A tryptophan in a largely nonpolar loop stands out at this site on the DUF218 domain-containing protein from Enterobacterales. Our binder is a 63-residue minibinder that meets the target through its first helix. All structures and outcomes here are computed: plausible predictions that no experiment has checked.

Target sequence: MNLSASDVADLNTLAYWLAEDDFNTEQASEADLMILAGHAVLPNIAGAFALLAQTSLPLLISGGTGHSTELLRNALTASQQYGTLRFAGASEAELLAELATSAFNLSSDRLLLENKSRNCGENAAFSLQMLLTLGERPQRIILVQDPLMQRRTVETYRYTWASHGVSATFISWPVFIPYLEKTDGGLRIAGAETAEGLWSVDRFVAMTLGEIRRLRDDAEGYGPAGQGFIGHVDLPDAVHQAWLRLVNRPELAKLVR

Starting binder: DKKEFYEKIVKRNLKTLLFLLENAGKKSPELKEIYEKIKKLLKENPEKFVEIYDIVREVLRKR

Structure prediction before any mutation:
């Protein structure tokens, strides 16, 4: 992939906005649940589990068998930190529960596993269904997802739970904000504590462009003007213009799904 | 512009790295001492946060 310095700057503008952050230590102390949506970014997952290890906060892990499950399994088995552990789970939720208990000493009785969801809307709906069945009504929820999907995930949870007459405060937490940097060895993704368990550069670019596509409220987006999976989202002018510059190039436009 | 944007990202991610260093210090007296020194350094020299970020990254990378 051949990216100019201005392409890198535009992608970093998009990624910064996508990685919605309204987390602080005071809000974390007032939360009554963490929901972790399944994904394959290991430093992000590790940071979420590190917070849980410092608290008594219960955890709901939401993720079934989908396209990202193999990415997560591959990341875990290739990891220098976790690759010697056994991962037998068939779903994202099960794989992440195995990591939580074996590497982070989180008690299994703190974990709720929603392992049937196949997409972000189902993550939100099935998580709610499980909590209501258990008689739980958490009011302040730390929500963690792949940093590039963080904004759309929060919008999906707000929309989906509201459509069932349930409101909660979602505290959006991208554990780190990723960014591209150009080095002598080429492009790399920075912002995390390690270089392991990150997206490939190609995946980072494709996800970033695709998430903006989904959030842009028009006939092809996920908002009310399109598929109606989320509420209306206003793209800041700088974000919108950065995206337009990038997708005006045919080799990048073809990555948008 | 580009420097300001980079410094914004670093400032945010430094909070995460300090949290991770604090957590690691609960199991390592050496890392706890490093954490306290870095916390003091940042409090006394808030303008040097980019240099401090690089230090914290290196400490965590070696662990």

Each variant mutates the binder and is compared with the current lead, initially the starting design.

## Variant 1: L20I

L20I is predicted to bind more loosely than the current lead. Binder Leu20 rests against target Glu193, whereas isoleucine meets Leu51 and Gln54. The pose shifts, and binder Asn13 loses its hydrogen bond to the backbone of target Ile177, which may explain the cost.

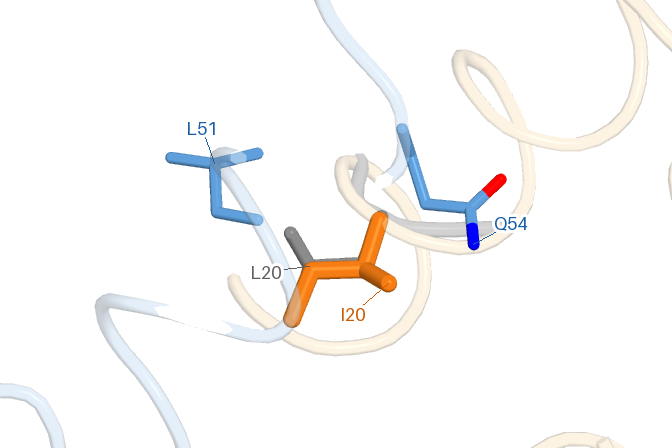
L20I near target Leu51 and Gln54, with the old binder overlaid on the new pose (old side chain gray, new orange, target blue). Here and below, any dashes link polar atoms that lie close in one sampled model; the text goes by what most predictions agree on, which may be fewer bonds.

## Variant 2: N13Y

Predicted binding worsens sharply with N13Y. Binder Asn13 hydrogen-bonds to the target's Ile177 backbone and touches Gly191. Tyrosine bonds instead to Trp173 and the Pro174 backbone, in a different pose. The ring is probably too large for the original arrangement.

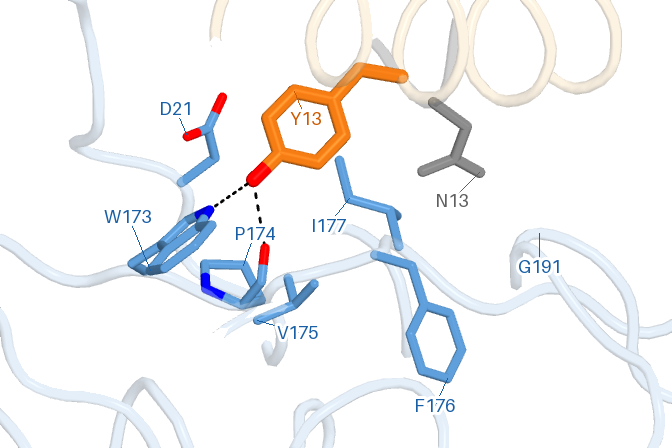
N13Y with target Asp21, Trp173 through Ile177, and Gly191.

## Variant 3: K27H

Relative to the current lead, K27H seems to leave modelled complex formation unaffected. Binder Lys27 only grazes target Asn105, and histidine finds no lasting partner, so there is apparently little to lose. The lead stays.

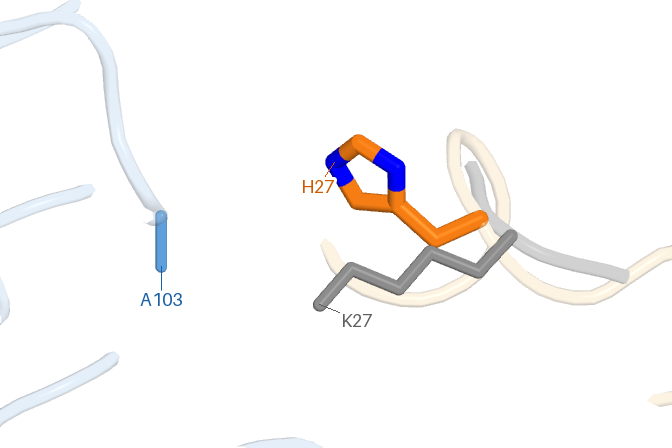
K27H near target Ala103, with the old binder overlaid on the new pose.

## Variant 4: F19G

F19G is expected to bind far more loosely. Binder Phe19 covers target Ala50 and Leu51, and with glycine no reliable pose emerges. Glycine removes that nonpolar contact and may also destabilize the helix.

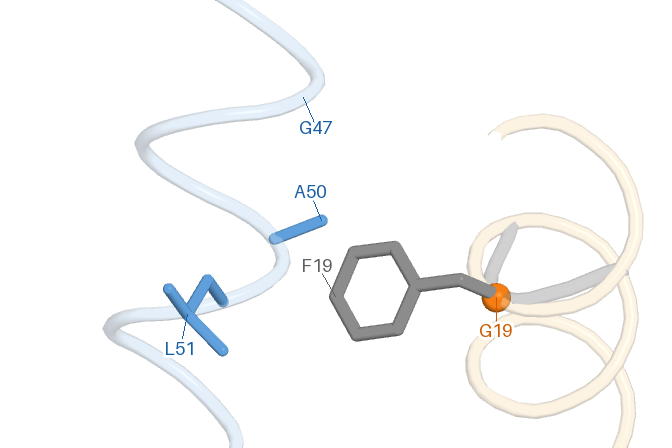
F19G overlaid on the earlier pose, near target Gly47, Ala50 and Leu51.

## Variant 5: F19W

With F19W, computed binding falls steeply. Tryptophan keeps target Leu51 and reaches Thr25 and Trp173, but gives up Ala50, while binder Leu20 leaves target Glu193. Together with the glycine result, this suggests a space suited to phenylalanine's size.

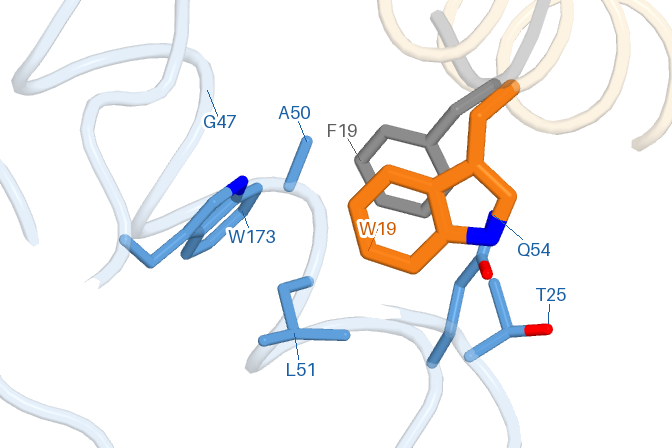
F19W among target Thr25, Ala50, Leu51 and Trp173.

## Variant 6: R12E

R12E appears to disfavor the modelled complex. Binder Arg12 forms a salt bridge with target Asp21 and hydrogen-bonds to the Pro174 and Val175 backbone. Glutamate can do neither, and in a different pose it lies near target Glu193, a like charge.

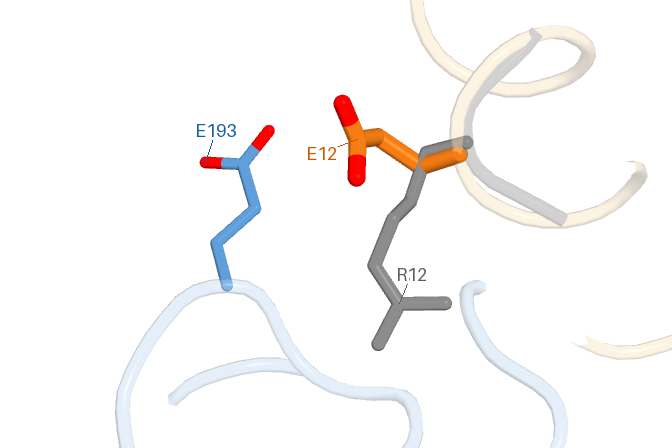
R12E near target Glu193, with the old binder overlaid on the new pose.

## Variant 7: I9K

I9K is predicted to be a much looser binder than the current lead. Binder Ile9 lies against target Tyr16 and Tyr179, while the lysine variant has no dependable pose. Burying a charge against these rings is probably costly.

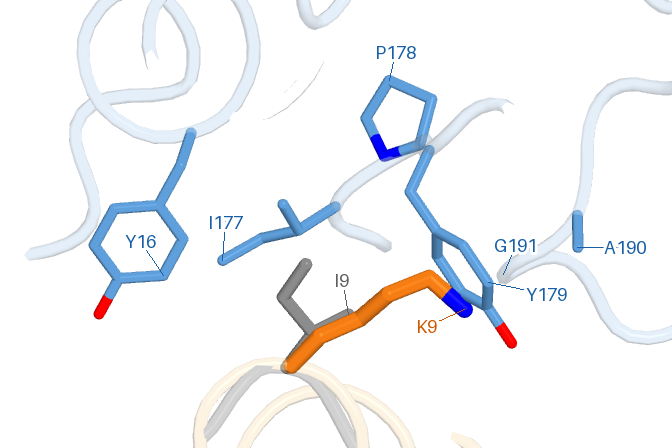
I9K overlaid on the earlier pose, near target Tyr16, Ile177 and Tyr179.

## Variant 8: R12Y

Predicted binding improves with R12Y, which becomes the current lead. Tyrosine gives up arginine's salt bridge to target Asp21 but retains a hydrogen bond to the Pro174 backbone, and it packs against Glu20, Phe23, Pro174, Phe176 and Ile177. As the pose shifts, binder Asn13 gains a bond to the target's Gly191 backbone, while binder Thr16 loses its bond to Val175. Broader ring packing seems to outweigh the losses.

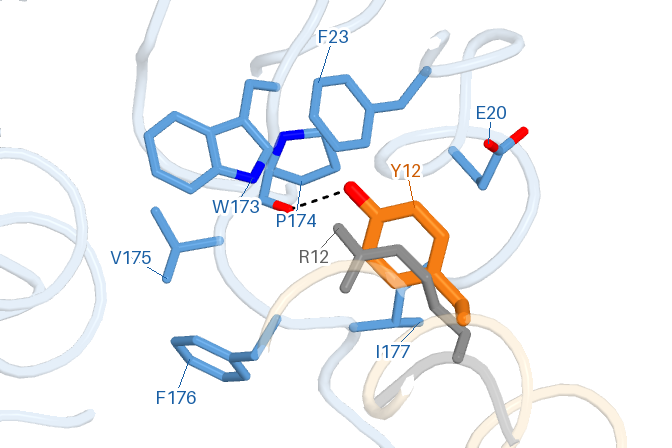
R12Y with target Glu20, Phe23 and Trp173 through Ile177.

## Variant 9: Y12W

Relative to the new lead, Y12W seems to strongly disfavor the modelled complex. No credible pose remains. The larger ring may not fit where binder Tyr12 sits, among target Phe23, Pro174 and Phe176.

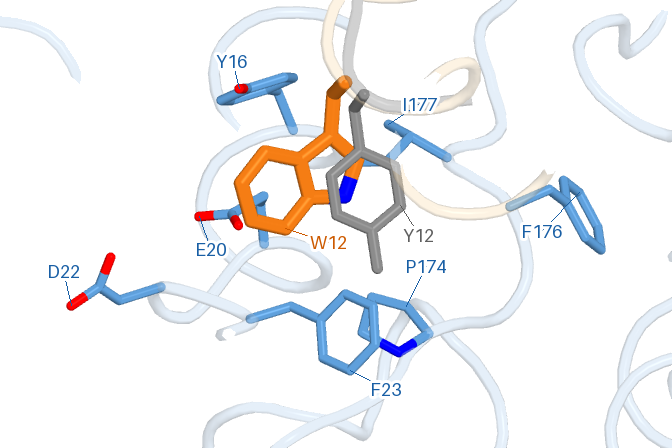
Y12W overlaid on the earlier pose, near target Phe23, Pro174, Phe176 and Ile177.

## Variant 10: F5L

F5L is predicted to bind more tightly and is carried forward, making the current lead R12Y+F5L. Binder Phe5 touches target Asn12, Tyr16 and Tyr179, and leucine keeps only the first two. The smaller side chain may fit more easily, though the contacts alone do not explain the gain.

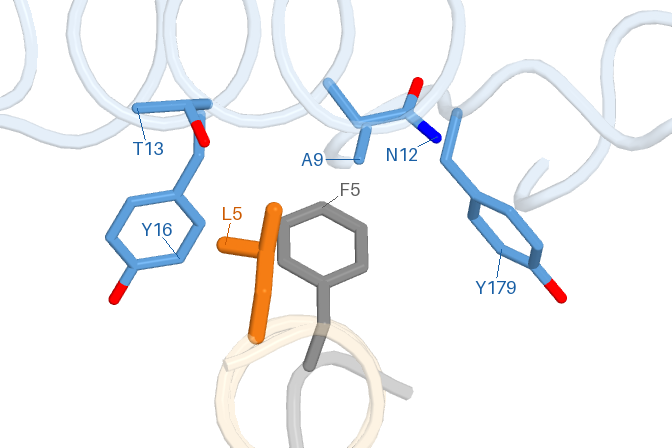
F5L with target Asn12, Tyr16 and Tyr179.

## Variant 11: L20Q

Computed binding deteriorates greatly with L20Q. In the current lead, binder Leu20 nestles among target Gly47, Ala50, Leu51 and Trp173. The glutamine variant yields no trustworthy pose, plausibly because this nonpolar patch offers its amide few partners.

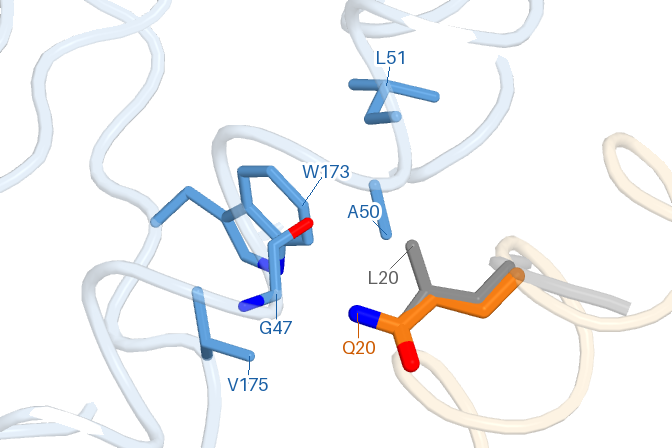
L20Q overlaid on the earlier pose, near target Gly47, Ala50, Leu51 and Trp173.

## Variant 12: N23Y

N23Y appears to leave predicted complex formation about the same. Binder Asn23 touches target Leu51, whereas tyrosine lies along Ala50, Ala53 and Gln54. The pose shifts, and binder Tyr12 loses target Glu20 and Phe23, so gains and losses may cancel. The mutation is not kept.

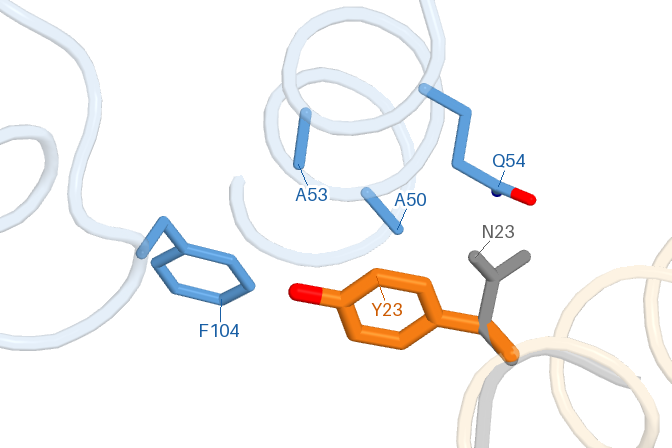
N23Y near target Ala50, Ala53 and Gln54, with the old binder overlaid on the new pose.

## Variant 13: N13L

N13L is expected to bind much more loosely than the current lead. Binder Asn13 now hydrogen-bonds to the backbone of both target Ile177 and Gly191. Leucine merely touches Ile177, in a different pose. Since it is similar in size, the missing amide is the likely cause.

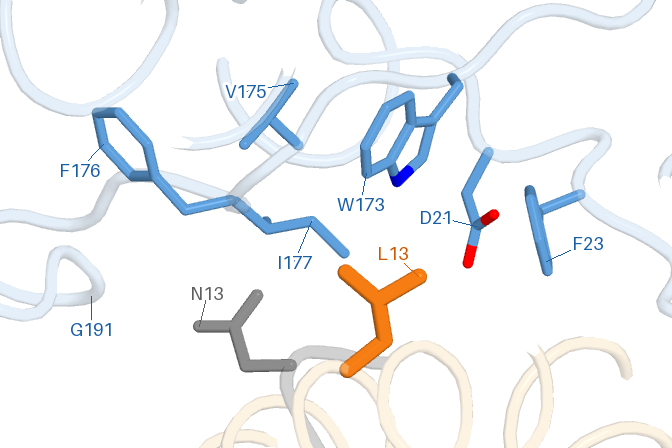
N13L with target Phe176, Ile177 and Gly191.

## Variant 14: K27L

Predicted binding holds with K27L. Binder Lys27 now hydrogen-bonds to the target's Ala53 backbone and touches Gln54, and leucine keeps only the Gln54 contact. That bond evidently adds little, and the lead is unchanged.

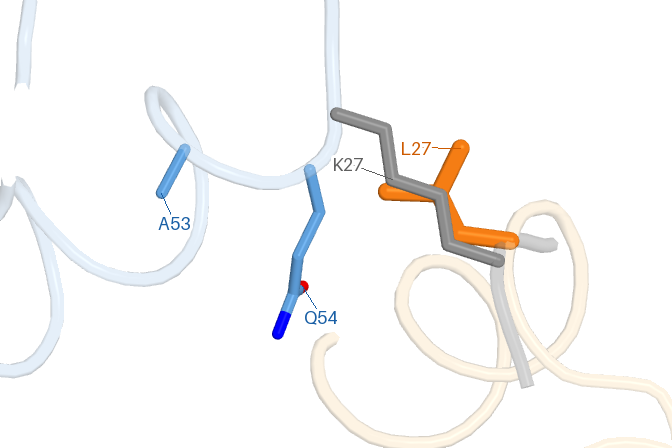
K27L beside target Ala53 and Gln54.

## Variant 15: A24I

Relative to the current lead, A24I seems to work heavily against the modelled complex. Binder Ala24 touches target Gln54, while isoleucine meets Ala50. Binder Arg57 gains bonds to target Tyr179 and Glu181, but binder Asn13 loses its bond to Gly191, and binder Lys15 and Leu17 lose contacts. The added bulk may unseat the helix.

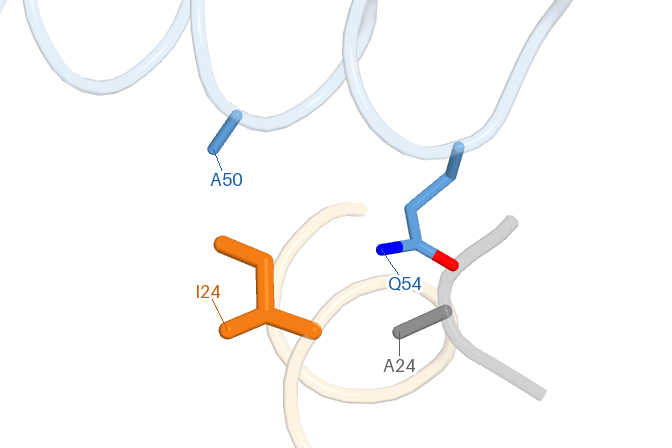
A24I beside target Ala50 and Gln54.

## Variant 16: Y12F

Y12F is expected to be a far looser binder. Phenylalanine still packs against target Pro174, Phe176 and Ile177, but trades Glu20 and Phe23 for Asp21 and makes no bond to the Pro174 backbone. Binder Asn13 also loses its bond to target Gly191. Only a hydroxyl is removed, so that group probably holds the ring in position.

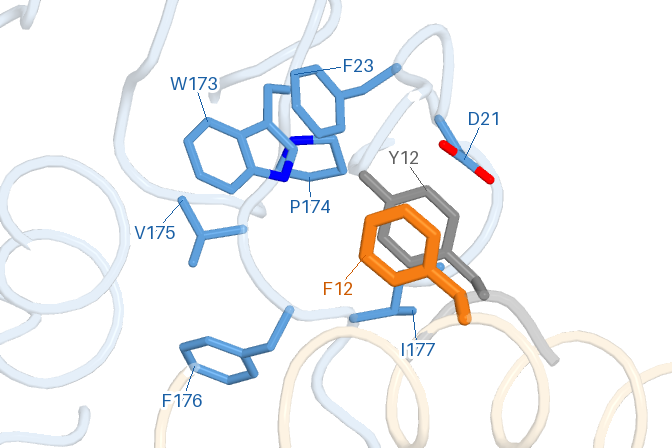
Y12F with target Asp21, Phe23, Pro174, Phe176 and Ile177.

## Variant 17: L5S

Computed binding drops sharply with L5S. Binder Leu5 rests on target Asn12 and Tyr16, whereas serine keeps no stable contact. The salt bridge from binder Arg57 to target Glu193 also disappears. Leucine outperforms both phenylalanine and serine, which suggests a preference for a medium-sized nonpolar side chain.

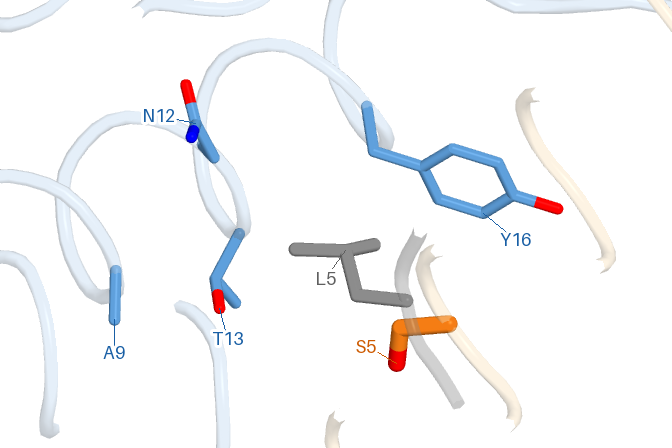
L5S with target Ala9, Asn12, Thr13 and Tyr16.

## What the target asks of a binder

The best design overall is R12Y+F5L. It is predicted to bind far better than the start, with a confidently modelled interface.

Final binder: DKKELYEKIVKYNLKTLLFLLENAGKKSPELKEIYEKIKKLLKENPEKFVEIYDIVREVLRKR

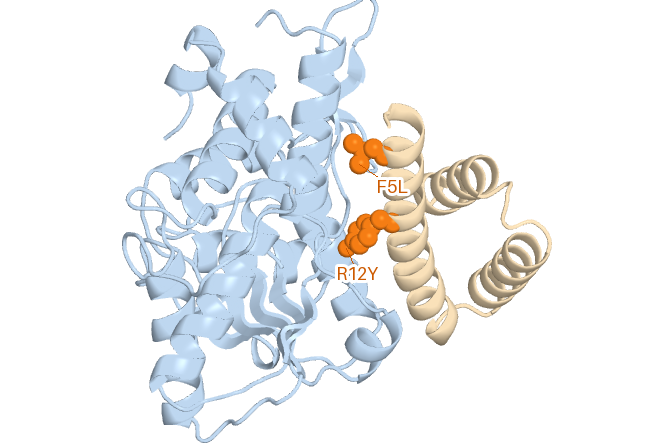
The final complex, with the target pale blue, the binder pale orange and the mutated side chains as orange spheres.

The predictions favor a helix with two nonpolar clusters flanking a hydrogen-bonding center. At one end, binder Leu5 and Ile9 cover target Tyr16. At the other, binder Phe19 and Leu20 share target Leu51 and Trp173. Between them, binder Tyr12 supplies a ring and a hydrogen bond to the target's Pro174 backbone, while binder Asn13 supplies a compact amide for the Ile177 and Gly191 backbone.

Binder positions 23 and 27 tolerate the mutations tried, and position 24 appears best kept small. The predictions argue against polar or charged replacements in the nonpolar clusters, altering the size of Phe19 or the branching of Leu20, placing an acid or a tryptophan at position 12, and removing the hydrogen-bonding groups of Tyr12 and Asn13.